Researcher: The target is the transcriptional regulator MraZ from Herpetosiphon: MFLGEYEHTVDEKGRLAIPAKFRAGLAEGLVLTRGFDQNLLLYPMPVWRELAARINALPITQPSARNLRRLMFAGASDLGLDKQGRIVLPPNLRQYATITNQAVVTGMDSFIEIWSAERWQTVLDSFADEAPALAEHVSAFGI

The starting design is a 63-residue minibinder: MKEHYTKAELRAFFDELIILALRLMKNPDRRKARAGFDILMSYLMFGKDHEAPYYIEQLKAAA

How does it sit on the target?

Modeller: It is a helical design with no reliably predicted placement on MraZ. All structures and effects on binding discussed here are computed, and none is measured in a laboratory.

Researcher: What does Y43E, in the binder's second helix, do?

Modeller: Y43E is predicted to be harmful. It trades an aromatic ring for a negative charge, but neither version is placed reliably, so contacts cannot explain the result. The starting design stays.

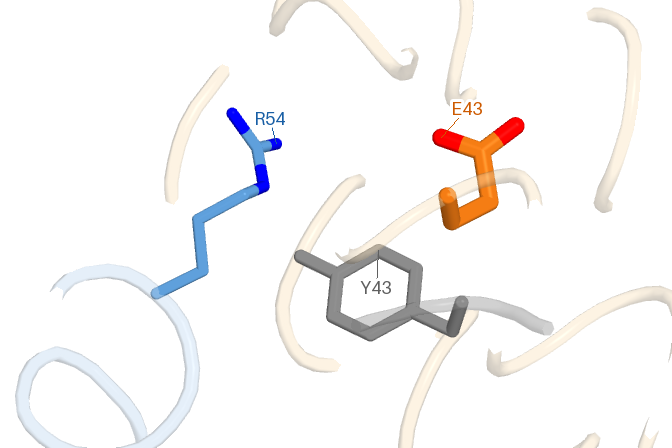
Y43E near target R54, with the old side chain gray, the new one orange and target residues blue. These views use one predicted model apiece and draw its polar contacts as dashes; the text follows the consensus of the predictions, so the two can differ.

Researcher: And F37W, in the same helix?

Modeller: Predicted affinity rises sharply, and F37W is carried forward. The binder now takes a definite position, with W37 against target F36, L41 and L71. The larger ring probably fills this hydrophobic patch well enough to anchor the helix.

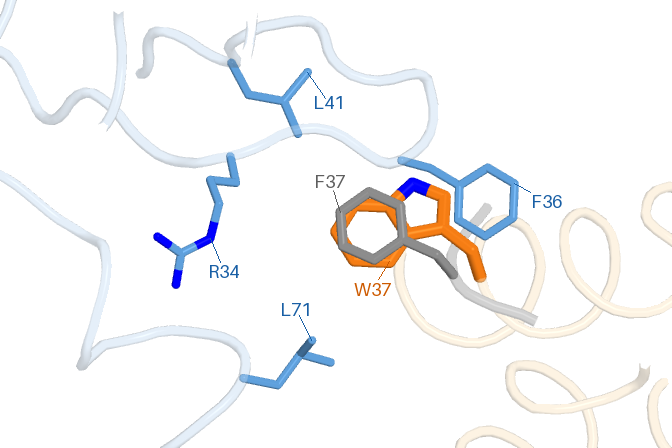
F37W with target R34, F36, L41 and L71.

Researcher: What about F14W, in the first helix?

Modeller: F14W is expected to reduce affinity relative to the best design so far. Binder F14 touches target L58 and L68, whereas tryptophan keeps only L58. Binder L44 also loses target L68, and binder M45 moves from target F111 to L51, suggesting that the bulkier ring shifts the neighboring helix.

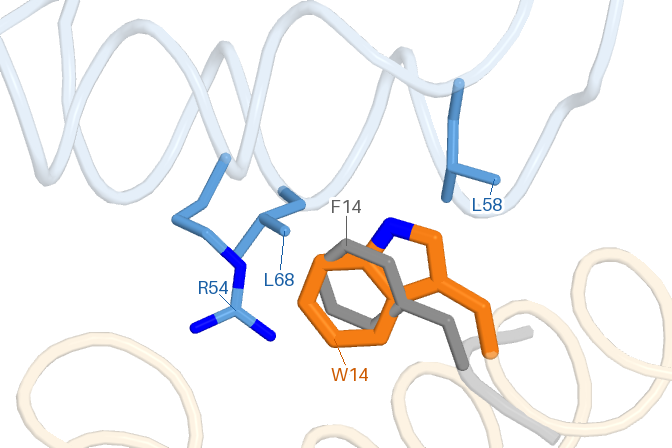
F14W beside target R54, L58 and L68.

Researcher: How does L22A fare?

Modeller: L22A is computed to be strongly unfavorable. Binder L22, in the first helix, rests against target N67, and with alanine the binder's placement becomes uncertain. A methyl group is probably too short to support this contact.

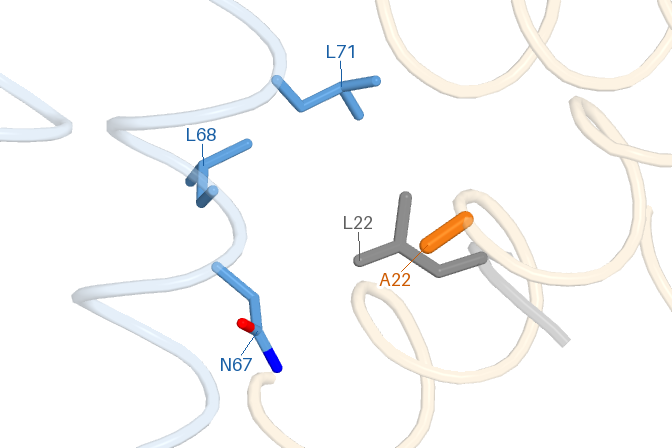
L22A with target N67, L68 and L71.

Researcher: What happens with L44Y, in the second helix?

Modeller: The modelled interface deteriorates badly. Binder L44 contacts target L68 and forms a backbone hydrogen bond to target R54, while the tyrosine design has no dependable binding position. Its long, hydroxyl-tipped ring may not fit the space leucine occupies.

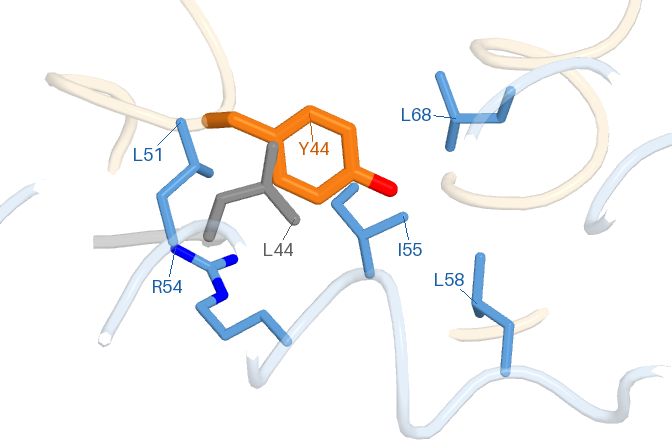
L44Y among target L51, R54, I55, L58 and L68.

Researcher: And L44A?

Modeller: L44A is predicted to be very harmful too, again leaving the placement unresolved. Alanine can still make backbone hydrogen bonds, so the likely loss is leucine's hydrophobic reach toward target L68. Both swaps point to a need for a particular size and shape.

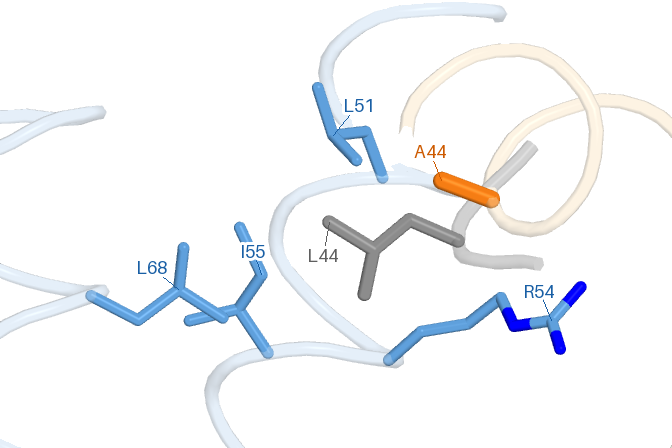
L44A with target L51, R54, I55 and L68.

Researcher: What does M45E do next door?

Modeller: M45E is predicted to be harmless, with no real gain, so methionine stays. Its packing against target Y43 and F111 gives way to a hydrogen bond from glutamate to target Y43, which may compensate.

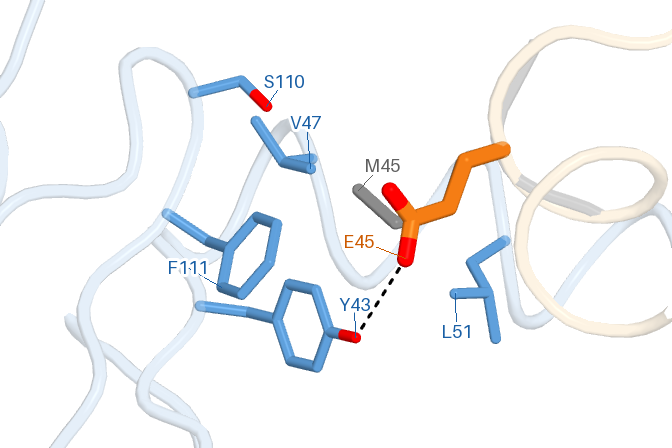
M45E near target Y43, V47, L51, S110 and F111.

Researcher: How about Y43W on the binder?

Modeller: Y43W is expected to enhance affinity, and joins F37W in the best design so far. The backbone hydrogen bond to target R54 persists, although packing against that arginine and its salt bridge with binder D49 drop out. Elsewhere, binder D15, I18 and L44 gain contacts with target Q62, L58 and I55, respectively. The benefit may therefore come from better seating of both helices.

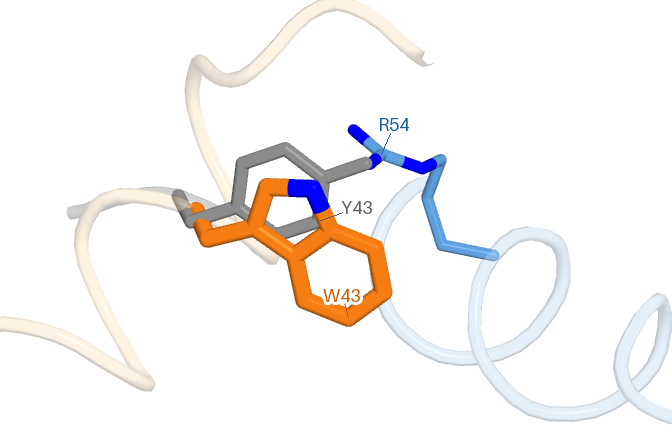
Y43W beside target R54.

Researcher: And R34W, in the binder's second helix?

Modeller: Predicted affinity falls steeply. Tryptophan still touches target F36 but cannot make arginine's salt bridge with target D37, and binder L44 loses target I55. Binder W37 gains target M72, and binder D49 pairs with target R54 again, yet the missing positive charge appears to matter more.

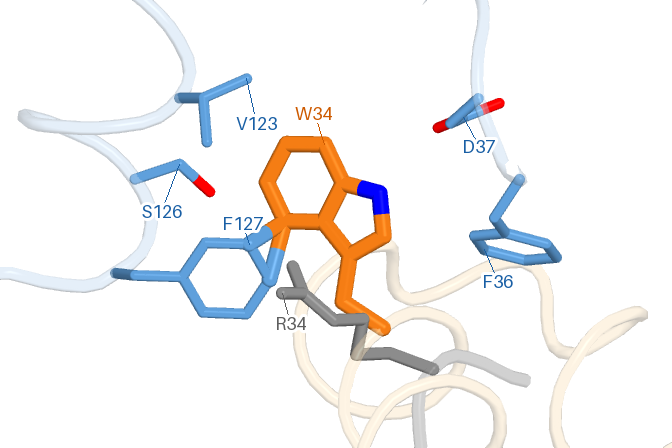
R34W with target F36, D37, V123, S126 and F127.

Researcher: What comes of L22Y?

Modeller: L22Y is computed to be highly unfavorable. Tyrosine keeps the contact with target N67, reaches L71 and hydrogen bonds to the backbone of N67 and L68. However, binder I18, M25 and W37 lose target L58, L71 and L41, respectively. The ring seems to gain local contacts at the expense of the wider fit, so leucine looks better sized than either tyrosine or alanine.

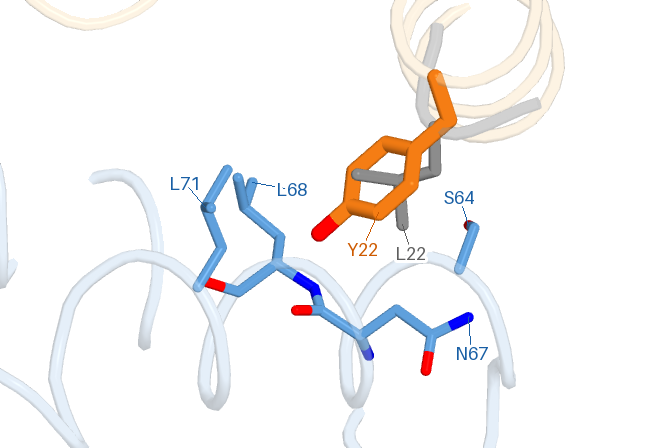
L22Y alongside target S64, N67, L68 and L71.

Researcher: What about A33F, in the second helix?

Modeller: A33F is expected to reduce affinity greatly. Either residue touches target F36, but with phenylalanine, binder R34 no longer does. The ring may crowd out that arginine, a cost apparently not repaid by new contacts from binder M25, W37 and M41 to target F36, M72 and Y43.

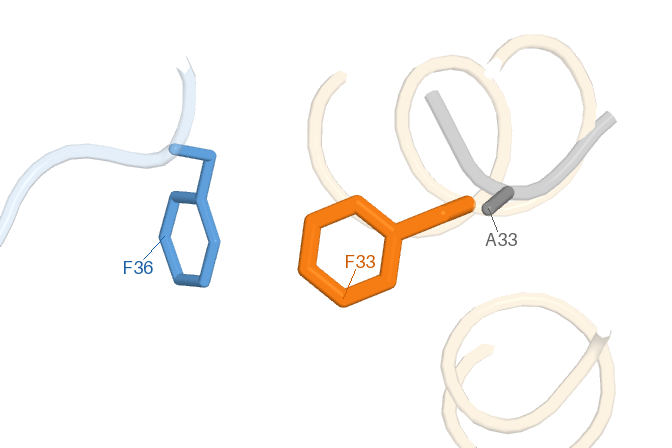
A33F next to target F36.

Researcher: And A33G?

Modeller: Predicted affinity is essentially unchanged, and alanine stays. Glycine only grazes target F36, while binder D49 regains its salt bridge with target R54. Being small seems more important here than making close contact.

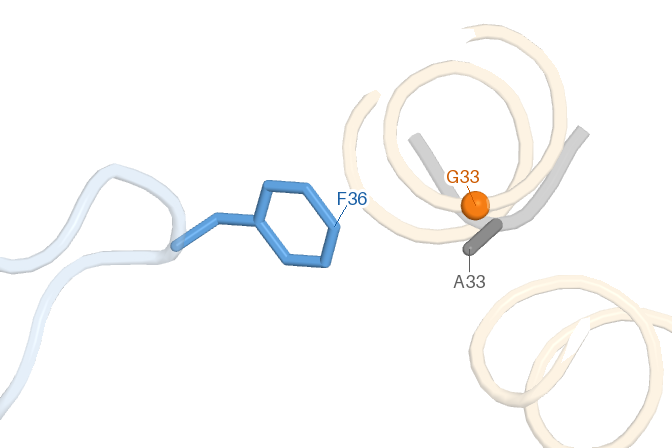
A33G with target F36.

Researcher: How does the design with L44F do?

Modeller: The modelled interface deteriorates severely. In the best design so far, binder L44 nestles among target L51, I55 and L68. Phenylalanine loses L51, while adding packing and a backbone hydrogen bond with target R54. Binder M45 gains target V47, and binder R11 loses target P59. Since this ring has no hydroxyl, shape is the likelier problem: branched leucine seems to fit where flat rings and alanine do not.

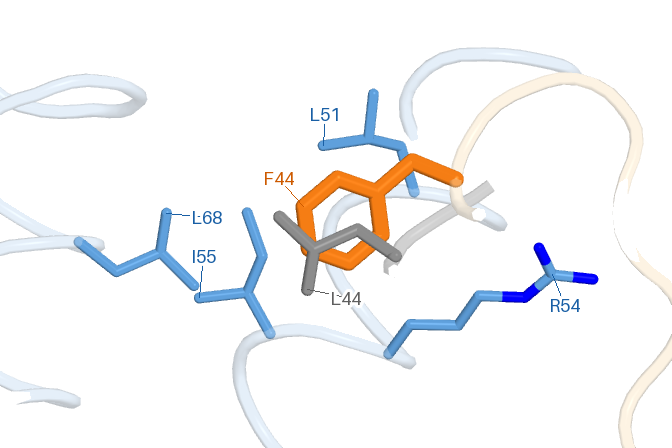
L44F among target L51, R54, I55 and L68.

Researcher: What does I19Q do in the first helix?

Modeller: I19Q is computed to be neutral and is not kept. Isoleucine leans on target S64, which glutamine hardly reaches, so that contact probably contributes little.

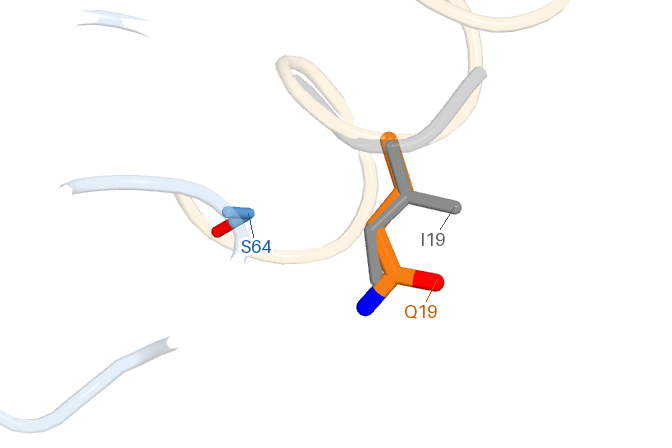
I19Q near target S64.

Researcher: And L40F, in the second helix?

Modeller: L40F is predicted to be very harmful. Binder L40 lies against target L68, and with phenylalanine the binder has no clear position. There may be too little room for a rigid ring.

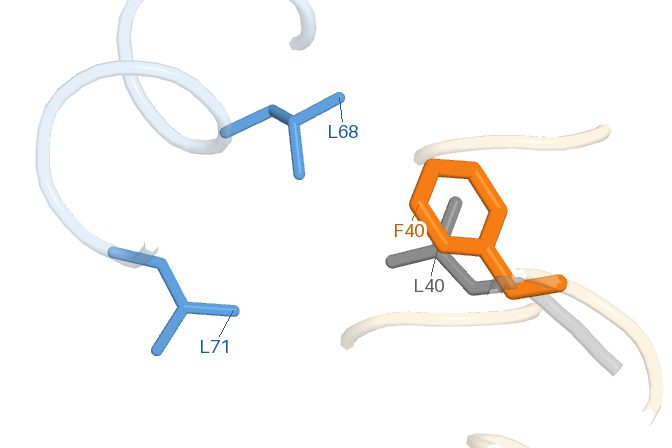
L40F with target L68 and L71.

Researcher: What happens with R11E, in the first helix?

Modeller: The modelled interface improves, so R11E is carried forward with F37W+Y43W. Glutamate retains the contact with target P59 and adds a backbone hydrogen bond to target Q62. The salt bridge between binder D49 and target R54 also returns. Glutamate forms no salt bridge itself, so the gain may reflect a small adjustment in how the binder sits.

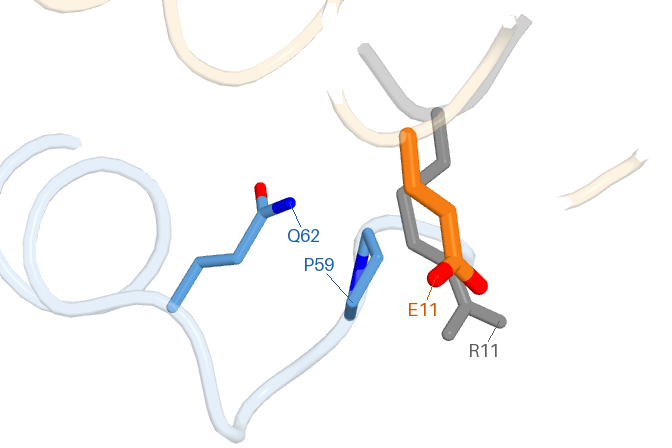
R11E beside target P59 and Q62.

Researcher: And E11D from there?

Modeller: Predicted affinity holds steady, and glutamate stays. Aspartate preserves the same interactions with target P59 and Q62, while binder M45 gains target Y43 and binder L44 loses target L51. Either length of acidic side chain appears acceptable.

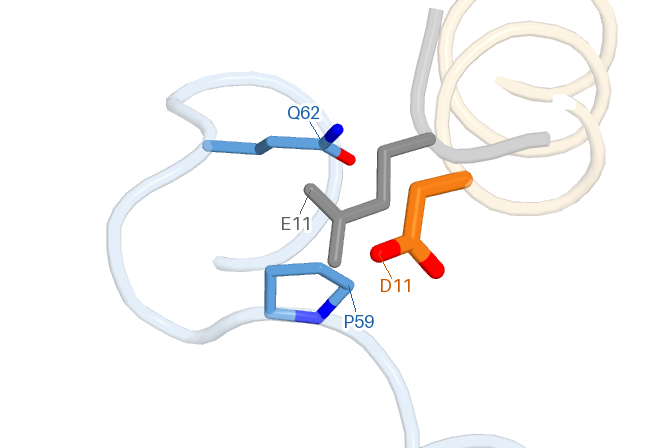
E11D with target P59 and Q62.

Researcher: How about I18N, further along that helix?

Modeller: I18N is computed to be unfavorable. Isoleucine spans target L58, S64 and L68, but asparagine keeps only S64. The helix's other contacts rearrange: binder E11 and D15 lose their hydrogen bond and packing, respectively, with target Q62 and meet target L58, binder F14 gains target A57, and binder I19 loses target S64. A polar amide is probably a poor partner for the target's leucines.

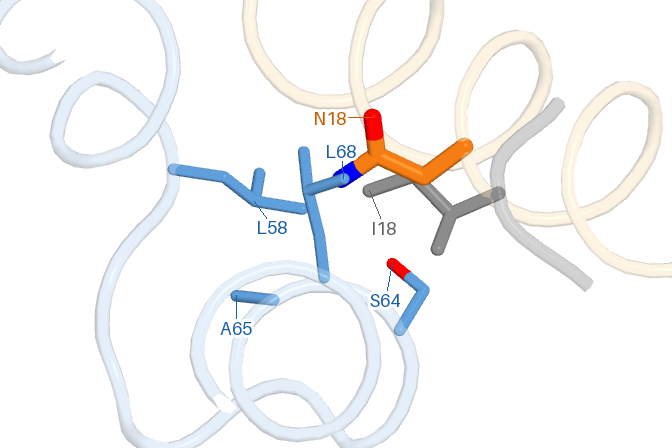
I18N among target L58, S64, A65 and L68.

Researcher: What does K48D do, in the loop after the second helix?

Modeller: K48D is predicted to be harmless but brings no advantage, so lysine stays. Both side chains only brush target R54, which may explain why reversing the charge matters so little. Binder W43 stops packing against that arginine without evident cost.

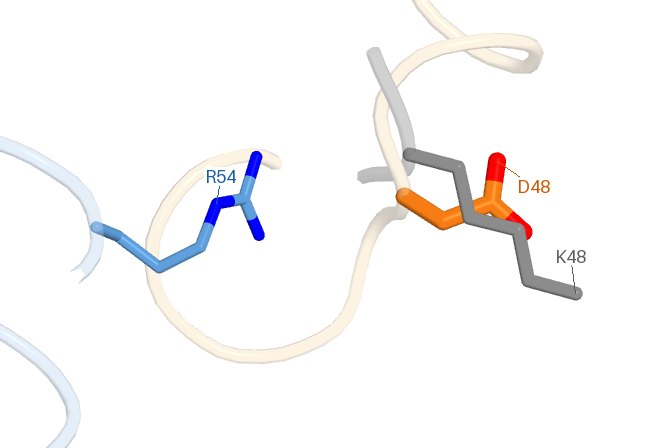
K48D near target R54.

Researcher: Which design comes out best overall?

Modeller: The one with R11E+F37W+Y43W, which has a confidently modelled interface and is predicted to bind far better than the start: MKEHYTKAELEAFFDELIILALRLMKNPDRRKARAGWDILMSWLMFGKDHEAPYYIEQLKAAA

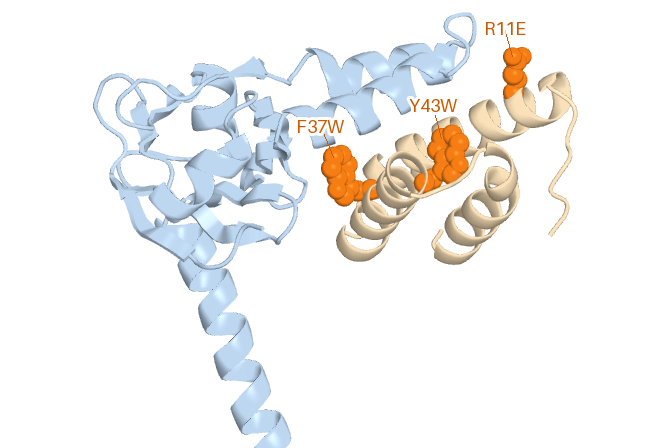
The whole final complex, with the target pale blue, the binder pale orange and the side chains changed by R11E+F37W+Y43W as orange spheres.

Researcher: What does this target want from a binder?

Modeller: The predictions favor a closely fitted hydrophobic face spread across two helices. On the second, they favor tryptophan at 37 against target F36 and L41, leucine at 40 near target L68, and leucine at 44 among target L51, I55 and L68. On the first, they favor F14 and I18 against target L58, with L22 beside target N67.

Polar interactions surround that face. Binder R30 and R34 form salt bridges with target D37, and binder D15 hydrogen bonds to target S64. Target R54 is held by backbone hydrogen bonds with binder W43, L44 and G47, plus a salt bridge with binder D49. The predictions prefer tryptophan at binder position 43, an acidic residue at 11 and a small one at 33, while 19, 45 and 48 tolerate the swaps tried.

They argue against aromatic rings at binder positions 22, 33, 40 and 44, tryptophan at 14 or 34, alanine at 22 or 44, asparagine at 18 and glutamate at 43. Extra bulk is predicted to be helpful only at particular sites, and a swap that adds local contacts can still lower predicted affinity when the rest of the interface shifts.